Mutations at the interface of a nanobody with Drosophila barrier-to-autointegration factor

The nanobody covered a largely helical surface of barrier-to-autointegration factor from Drosophila melanogaster, where nonpolar side chains lay among charged, mostly acidic ones. All structures and binding effects described here came from computational prediction, and none was measured at the bench.

Target sequence: MSGTSQKHRNFVAEPMGNKSVTELAGIGETLGGRLKDAGFDMAYTVLGQYLVLKKDEELFKDWMKEVCHASSKQASDCYNCLNDWCEEFL

Starting nanobody sequence: EVQLVESGGGVVQPGGSLRLSCAASGFTFIAAIMYWYRQAAGIERELIARIYANGNAEYVDSVKGRFTISRDNSENTMYLQMNSLRAEDTGLYYCAAYIVDVELLRAGKYWGQGTLVTVSS

Predicted structure:
């Protein structure tokens, strides 16, 4: 049975505040660096993109692949992390 | 309709300079990621530089320090300043844009027709 990572559970347990983009599930130092270069240095800036894309899973994952070369799994982990966070707090 | 029209290609000596332009229309330019690719004979198209909406740029190692990508959002135009040109820079240079259309739930990369750069002595 697939489950969420500890990173995912930690992120969705509380409001995101000023957390770095690297605290999102699926985003480590390499992807985080690319996202920061593109102007997305905070978790909330990636949330902003997720919202601009109207929470569409396929558009968001495609954007992740384009902007930071995310793998399908990395993009999916990040999407699910934001989606679950939004279900709790947004 | 998306249009990307490259210009500024030509013949130049090694060590010379050229400035390429890409005039864009049919999409929200300020939100797009823009790219320069090049294609030498017998080789697949390769990314050489990209510029994000915020103006930050990335380059492949072979052009770093010699080429500068830039954008003028008021003119919907992207540029590539190419200095210290080498024979291996010869090729067809393409402008590209990554465009998302949230109304149609589509995303993709759109291409210009290319402008030829020839570096020869």
């Amino acid at each position: 049975m697939s489950g969420t990572s500890q990173k995912h559970r930690n992120f969705v347990a509380e409001p995101m505040g000023n957390k770095s983009v690297t605290e999102l599930a699926g985003i480590g130092e390499t992807l985080g660096g690319r996202l920061k270069d593109a102007g997305f240095d905070m978790a909330y800036t990636v949330l902003g993109q997720y919202l601009v894309l109207k929470k569409d899973e396929e558009l968001f994952k495609d954007w992740m692949k384009e902007v930071c070369h995310a793998s399908s799994k990395q993009a999916s982990d990040c999407y699910n992390c934001l989606n679950d966070w939004c279900e709790e707090f947004l | 309709e998306v249009q990307l029209v490259e210009s500024g290609g030509g013949v130049v000596q090694p060590g010379g300079s050229l400035r390429l332009s890409c005039a864009a229309s049919g999409f929200t330019f300020i939100a797009a990621i823009m790219y320069w690719y090049r294609q030498a004979a017998g080789i697949e198209r390769e990314l050489i530089a990209r510029i994000y909406a915020n103006g930050n740029a990335e380059y492949v190692d072979s052009v770093k320090g010699r080429f500068t990508i830039s954008r003028d959002n008021s003119e919907n135009t992207m540029y590539l300043q190419m200095n210290s040109l080498r024979a291996e820079d010869t090729g067809l240079y393409y402008c590209a844009a990554y465009i998302v259309d949230v109304e149609l739930l589509r995303a993709g990369k759109y291409w210009g027709q290319g402008t030829l750069v020839t570096v020869s002595s």

Residues were numbered sequentially along each chain, without an antibody numbering scheme. Each design was made by mutating the running best, initially the starting nanobody.

The first design carried p.Tyr98Phe in CDR3. The tyrosine had rested against target Asp62, Trp63 and Glu66, hydrogen bonding to Asp62 and the Trp63 backbone. With this mutation in the sequence, predicted affinity was essentially unchanged, and Tyr98 was retained. Phenylalanine lacked the hydrogen bonds but still met Trp63 and Glu66, suggesting that the hydroxyl added little.

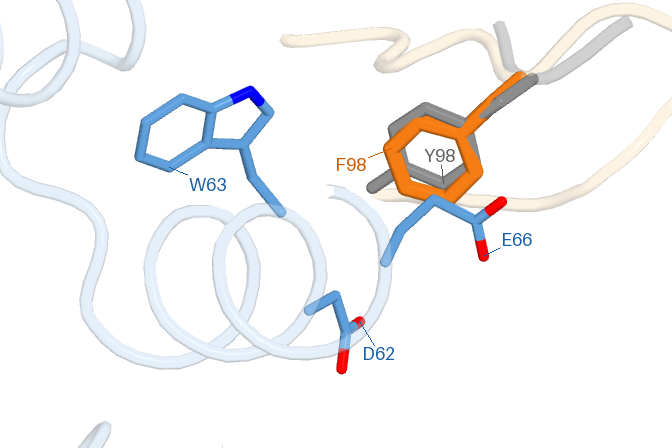
The p.Tyr98Phe site, with the old side chain in gray, the new one in orange, and target Asp62, Trp63 and Glu66 in blue. The close-ups each come from a single predicted structure, whose polar contacts are dashed; some don't hold up in repeat predictions, and the text doesn't count them.

The mutation p.Lys109Tyr replaced a CDR3 lysine that formed a salt bridge with target Glu66. It was predicted to be affinity-reducing and was discarded. Tyrosine lay against Glu66 and hydrogen bonded to it, while binder Tyr98 lost its bond to target Asp62. A neutral donor was probably a poor substitute for a positive charge beside this carboxylate.

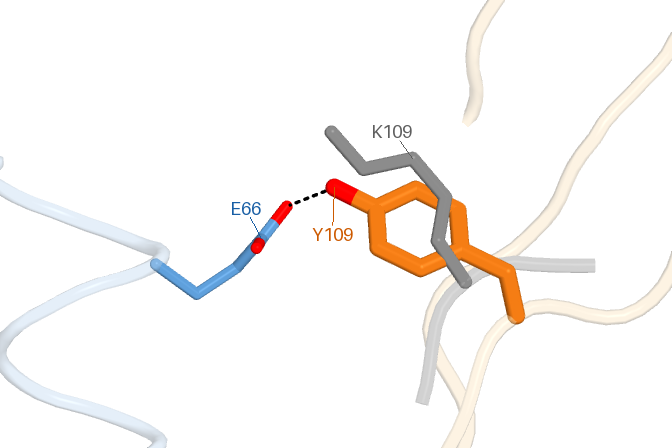
The p.Lys109Tyr site with target Glu66.

In CDR1, p.Ile33Arg changed a residue that touched target Val67. Modelled binding strength seemed far lower than for the running best, so Ile33 stayed. The binder could not be placed reliably, leaving no contacts to interpret, although a long, charged side chain may have fitted badly against the nonpolar valine.

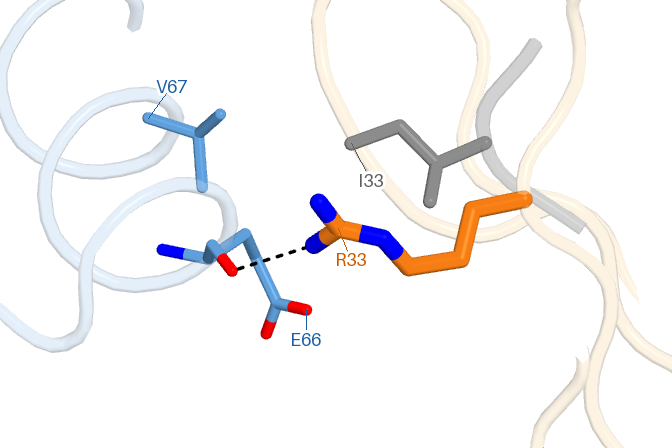
The p.Ile33Arg site with target Glu66 and Val67.

The next design combined p.Tyr52Val in CDR2 with p.Arg106Val in CDR3. The tyrosine had covered target Asp37, Ala38 and Val67, whereas the arginine only grazed target Leu59. After these mutations the nanobody was expected to bind more loosely, and neither was kept. Binder Val52 reached only Ala38, and Val106 remained marginal. Loss of the broad ring was a plausible cause, though the mutations were not separated.

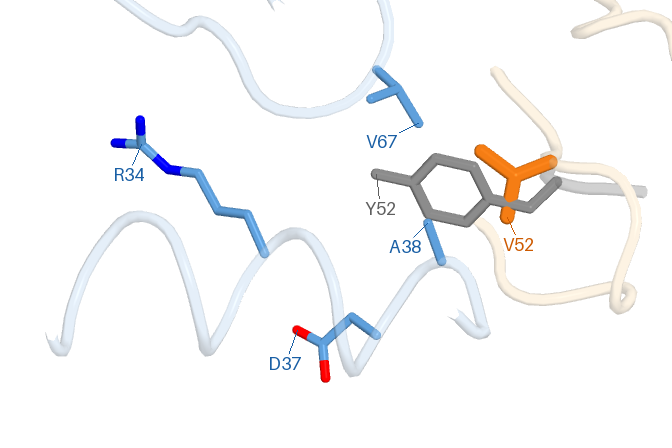
The p.Tyr52Val site with target Arg34, Asp37, Ala38 and Val67.

The same tyrosine was changed by p.Tyr52Trp, alongside p.Glu58Arg, which replaced a CDR2 glutamate lying near the like charge of target Asp37. In short, the prediction was for little change in binding, and the running best stood. Tryptophan contacted target Asp37 and Ala38, and arginine formed a salt bridge with Asp37. However, binder Arg50 lost its hydrogen bonds to the backbone of target Glu66 and Val67, perhaps cancelling any gain.

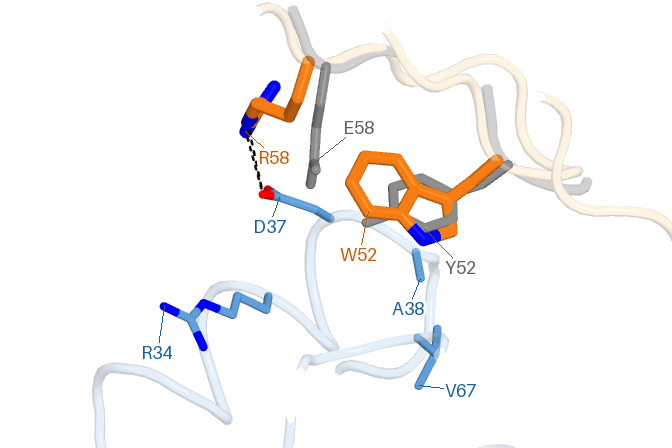
The p.Tyr52Trp and p.Glu58Arg sites with target Arg34, Asp37, Ala38 and Val67.

Another CDR2 design paired p.Asn54Trp with p.Glu58Lys. The asparagine had skimmed target Asp37, Ala38 and Gly39, and the glutamate sat near Asp37. Once both mutations were present, computed affinity was about the same, and they were set aside. Tryptophan spread over target Ala38, Gly39 and Phe40, and lysine paired with Asp37. Binder Arg50 again lost its backbone bonds and binder Ile33 left target Val67, so the design appeared to trade one set of contacts for another.

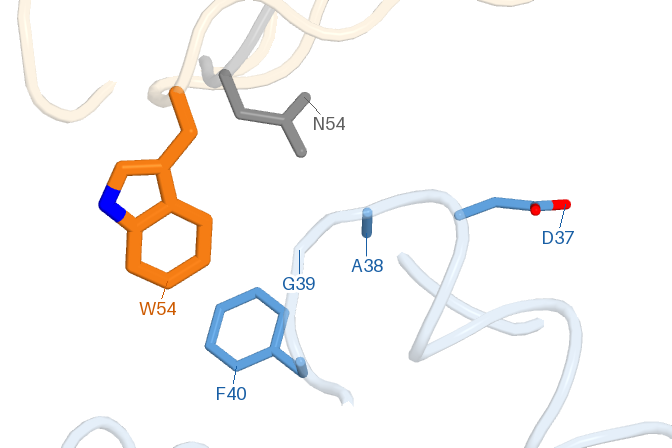
The p.Asn54Trp site with target Asp37, Ala38, Gly39 and Phe40.

In CDR3, p.Val100Met was introduced with p.Arg106Trp. The valine had sat against target Leu53 and Leu59, while the arginine just brushed Leu59. The pair was predicted to be affinity-enhancing, and this design became the running best. Methionine contacted target Leu53 and Trp63, whereas the new tryptophan hardly engaged Leu59. A longer side chain reaching further across the hydrophobic patch could explain the gain, but a contribution from position 106 could not be excluded.

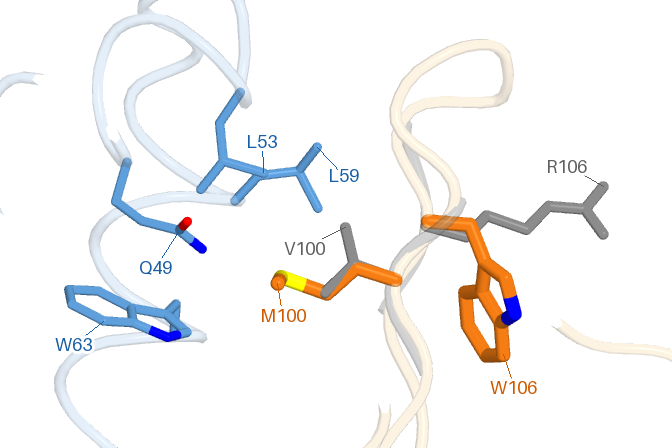
The p.Val100Met and p.Arg106Trp sites with target Gln49, Leu53, Leu59 and Trp63.

That methionine, lying on target Leu53 and Trp63, was then changed by p.Met100Ile. Predicted binding seemed slightly stronger than for the running best, and Ile100 was carried forward. Isoleucine touched target Leu53, Leu59 and Trp63 together, and binder Tyr98 gained a hydrogen bond to the Trp63 backbone. The branched, less flexible side chain probably fitted the patch a little more closely.

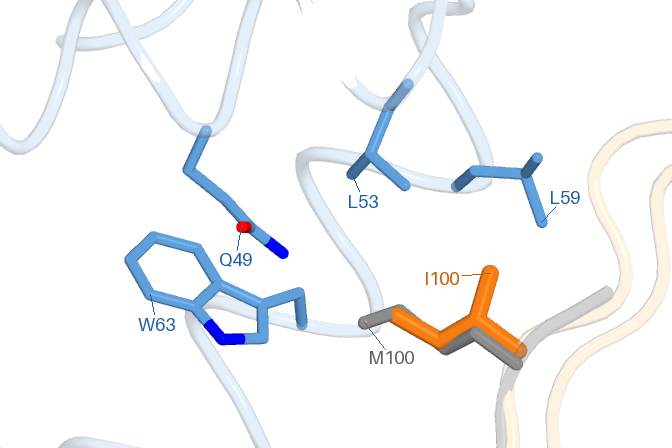
The p.Met100Ile site with target Gln49, Leu53, Leu59 and Trp63.

The mutations p.Glu58Tyr and p.Trp106Thr replaced the glutamate near target Asp37 and the tryptophan at the fringe of target Leu59. Afterwards the nanobody was expected to bind slightly more tightly, and both were adopted. Tyrosine made no lasting target contact, and threonine remained peripheral. Binder Leu105 gained contact with target Lys54 and Leu59, although binder Arg50 lost its backbone bonds. Relief of charge repulsion may have helped, but earlier designs removing Glu58 had brought no net gain, so the cause remained uncertain.

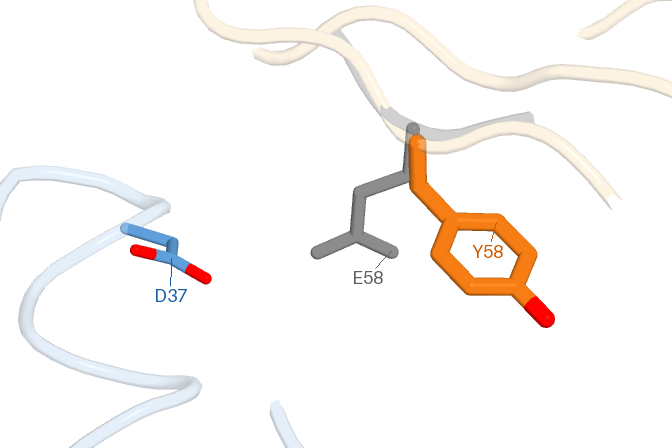
The p.Glu58Tyr site with target Asp37.

Next, p.Ile100Val was combined with p.Val102Gly in CDR3. The isoleucine had spanned target Leu53, Leu59 and Trp63, and the valine had lightly touched target Val52, Leu53 and Lys54. Put briefly, the prediction was for much worse binding, and both were rejected. Binder Val100 retained only Leu53, and Gly102 no longer reached that residue. Reduced hydrophobic coverage and a more flexible loop could each have contributed.

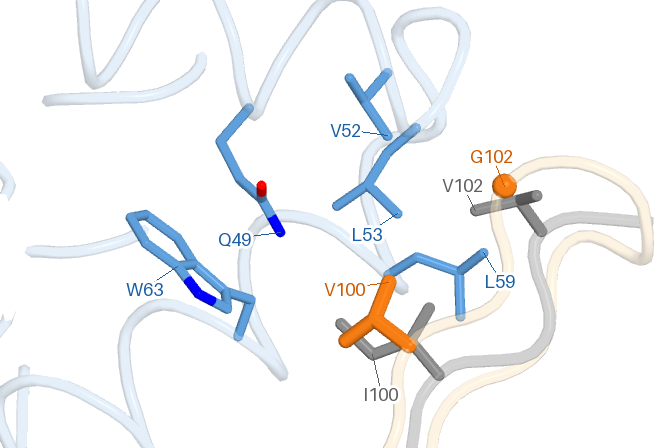
The p.Ile100Val and p.Val102Gly sites with target Gln49, Val52, Leu53, Leu59 and Trp63.

A further design joined p.Tyr52Phe to p.Ala107Arg. The tyrosine had rested on target Asp37 and Ala38, and the CDR3 alanine had lain just within reach of target Leu59 and Asp62. With both in the sequence, predicted affinity was far lower, and the running best was kept. No dependable binding arrangement emerged. Arginine may have crowded a space suited to alanine, but this design alone could not distinguish that from loss of the tyrosine hydroxyl.

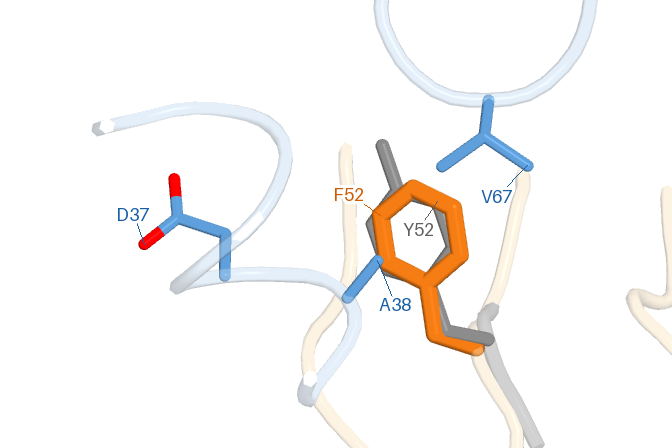
The p.Tyr52Phe site with target Asp37, Ala38 and Val67.

The p.Tyr52Phe mutation was also paired with p.Thr106Arg, which replaced a threonine grazing target Leu59. This combination was computed to be roughly affinity-neutral and was not adopted. Phenylalanine covered target Asp37, Ala38 and Val67, while arginine stayed at the margin. Tolerance of Phe52 here pointed to Arg107 as the likelier source of the preceding loss.

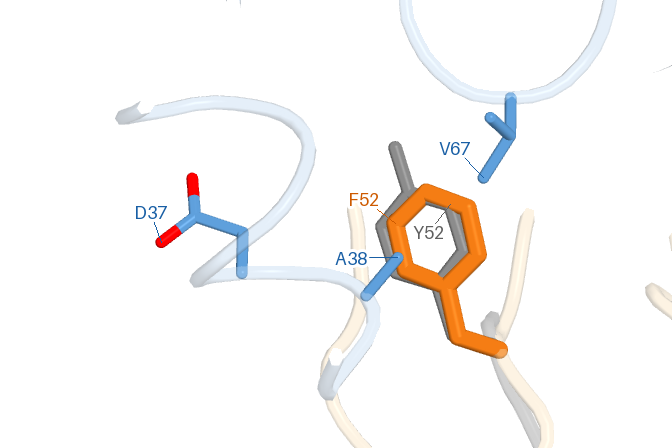
Target Asp37, Ala38 and Val67 around the p.Tyr52Phe site.

In CDR3, p.Leu105Arg replaced a leucine that lay against target Lys54, Asp56 and Leu59. Modelled binding strength seemed higher than for the running best, and the mutation was carried forward. Arginine formed a salt bridge with Asp56. Binder Val102 also settled onto target Leu53 and Lys54, and binder Ile33 regained target Val67. The aspartate was probably better served by an opposite charge than by a nonpolar neighbor.

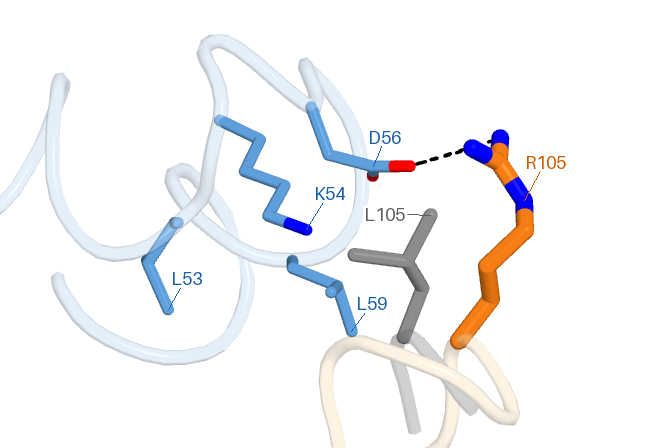
The p.Leu105Arg site with target Leu53, Lys54, Asp56 and Leu59.

The mutation p.Ala107Ser added a hydroxyl to a residue that by then rested on target Asp62. After it, the nanobody was expected to bind much as before, and Ala107 remained. Serine hydrogen bonded to Asp62 while binder Tyr98 ceased to do so, suggesting that one donor had merely replaced another.

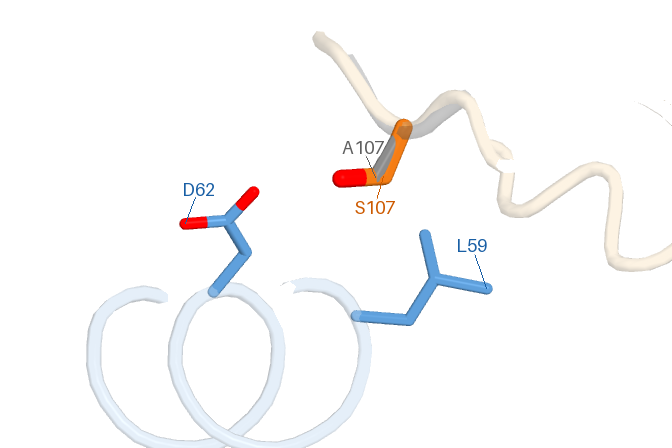
The p.Ala107Ser site with target Leu59 and Asp62.

Another design combined p.Tyr52Phe with p.Ile99Val. The tyrosine had contacted target Asp37 and Ala38, whereas the CDR3 isoleucine had no persistent target partner. In brief, slightly worse binding was predicted, and neither mutation was kept. Phenylalanine again added contact with target Val67, and valine remained unengaged, so the contacts did not explain the decline. An indirect effect of position 99 on loop shape was possible.

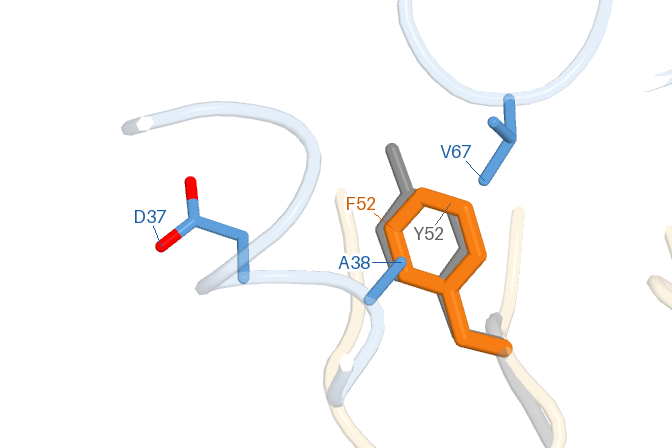
The p.Tyr52Phe site beside target Asp37, Ala38 and Val67.

The best design overall was the one produced by p.Leu105Arg. It differed from the starting nanobody by p.Glu58Tyr, p.Val100Ile, p.Leu105Arg and p.Arg106Thr, and was predicted to bind far better, through a confidently modelled interface.

Final nanobody sequence: EVQLVESGGGVVQPGGSLRLSCAASGFTFIAAIMYWYRQAAGIERELIARIYANGNAYYVDSVKGRFTISRDNSENTMYLQMNSLRAEDTGLYYCAAYIIDVELRTAGKYWGQGTLVTVSS

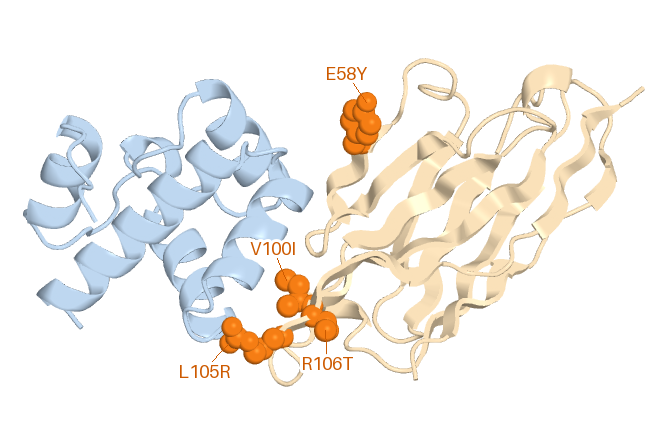
The whole final complex, with the target in pale blue, the binder in pale orange, and side chains differing from the start as orange spheres.

Taken together, the predictions favored a CDR3 that covered the target's hydrophobic patch and matched the surrounding charges. Isoleucine suited binder position 100, over target Leu53, Leu59 and Trp63, flanked by an aromatic ring at 98 and valine at 102. Positive side chains were favored at binder positions 105 and 109, opposite target Asp56 and Glu66, and binder Glu103 paired with target Lys54 in the final model. Outside CDR3, the favored designs kept nonpolar Ile33 by target Val67 and an aromatic residue at 52 over target Asp37 and Ala38, while binder positions 58 and 106 accepted varied side chains. The predictions argued against arginine at 33 and probably at 107, where small residues fitted, against shrinking 100 and 102 together, and against exchanging Lys109 for tyrosine. New salt bridges or hydrogen bonds did not reliably improve predicted binding when existing contacts were lost alongside them.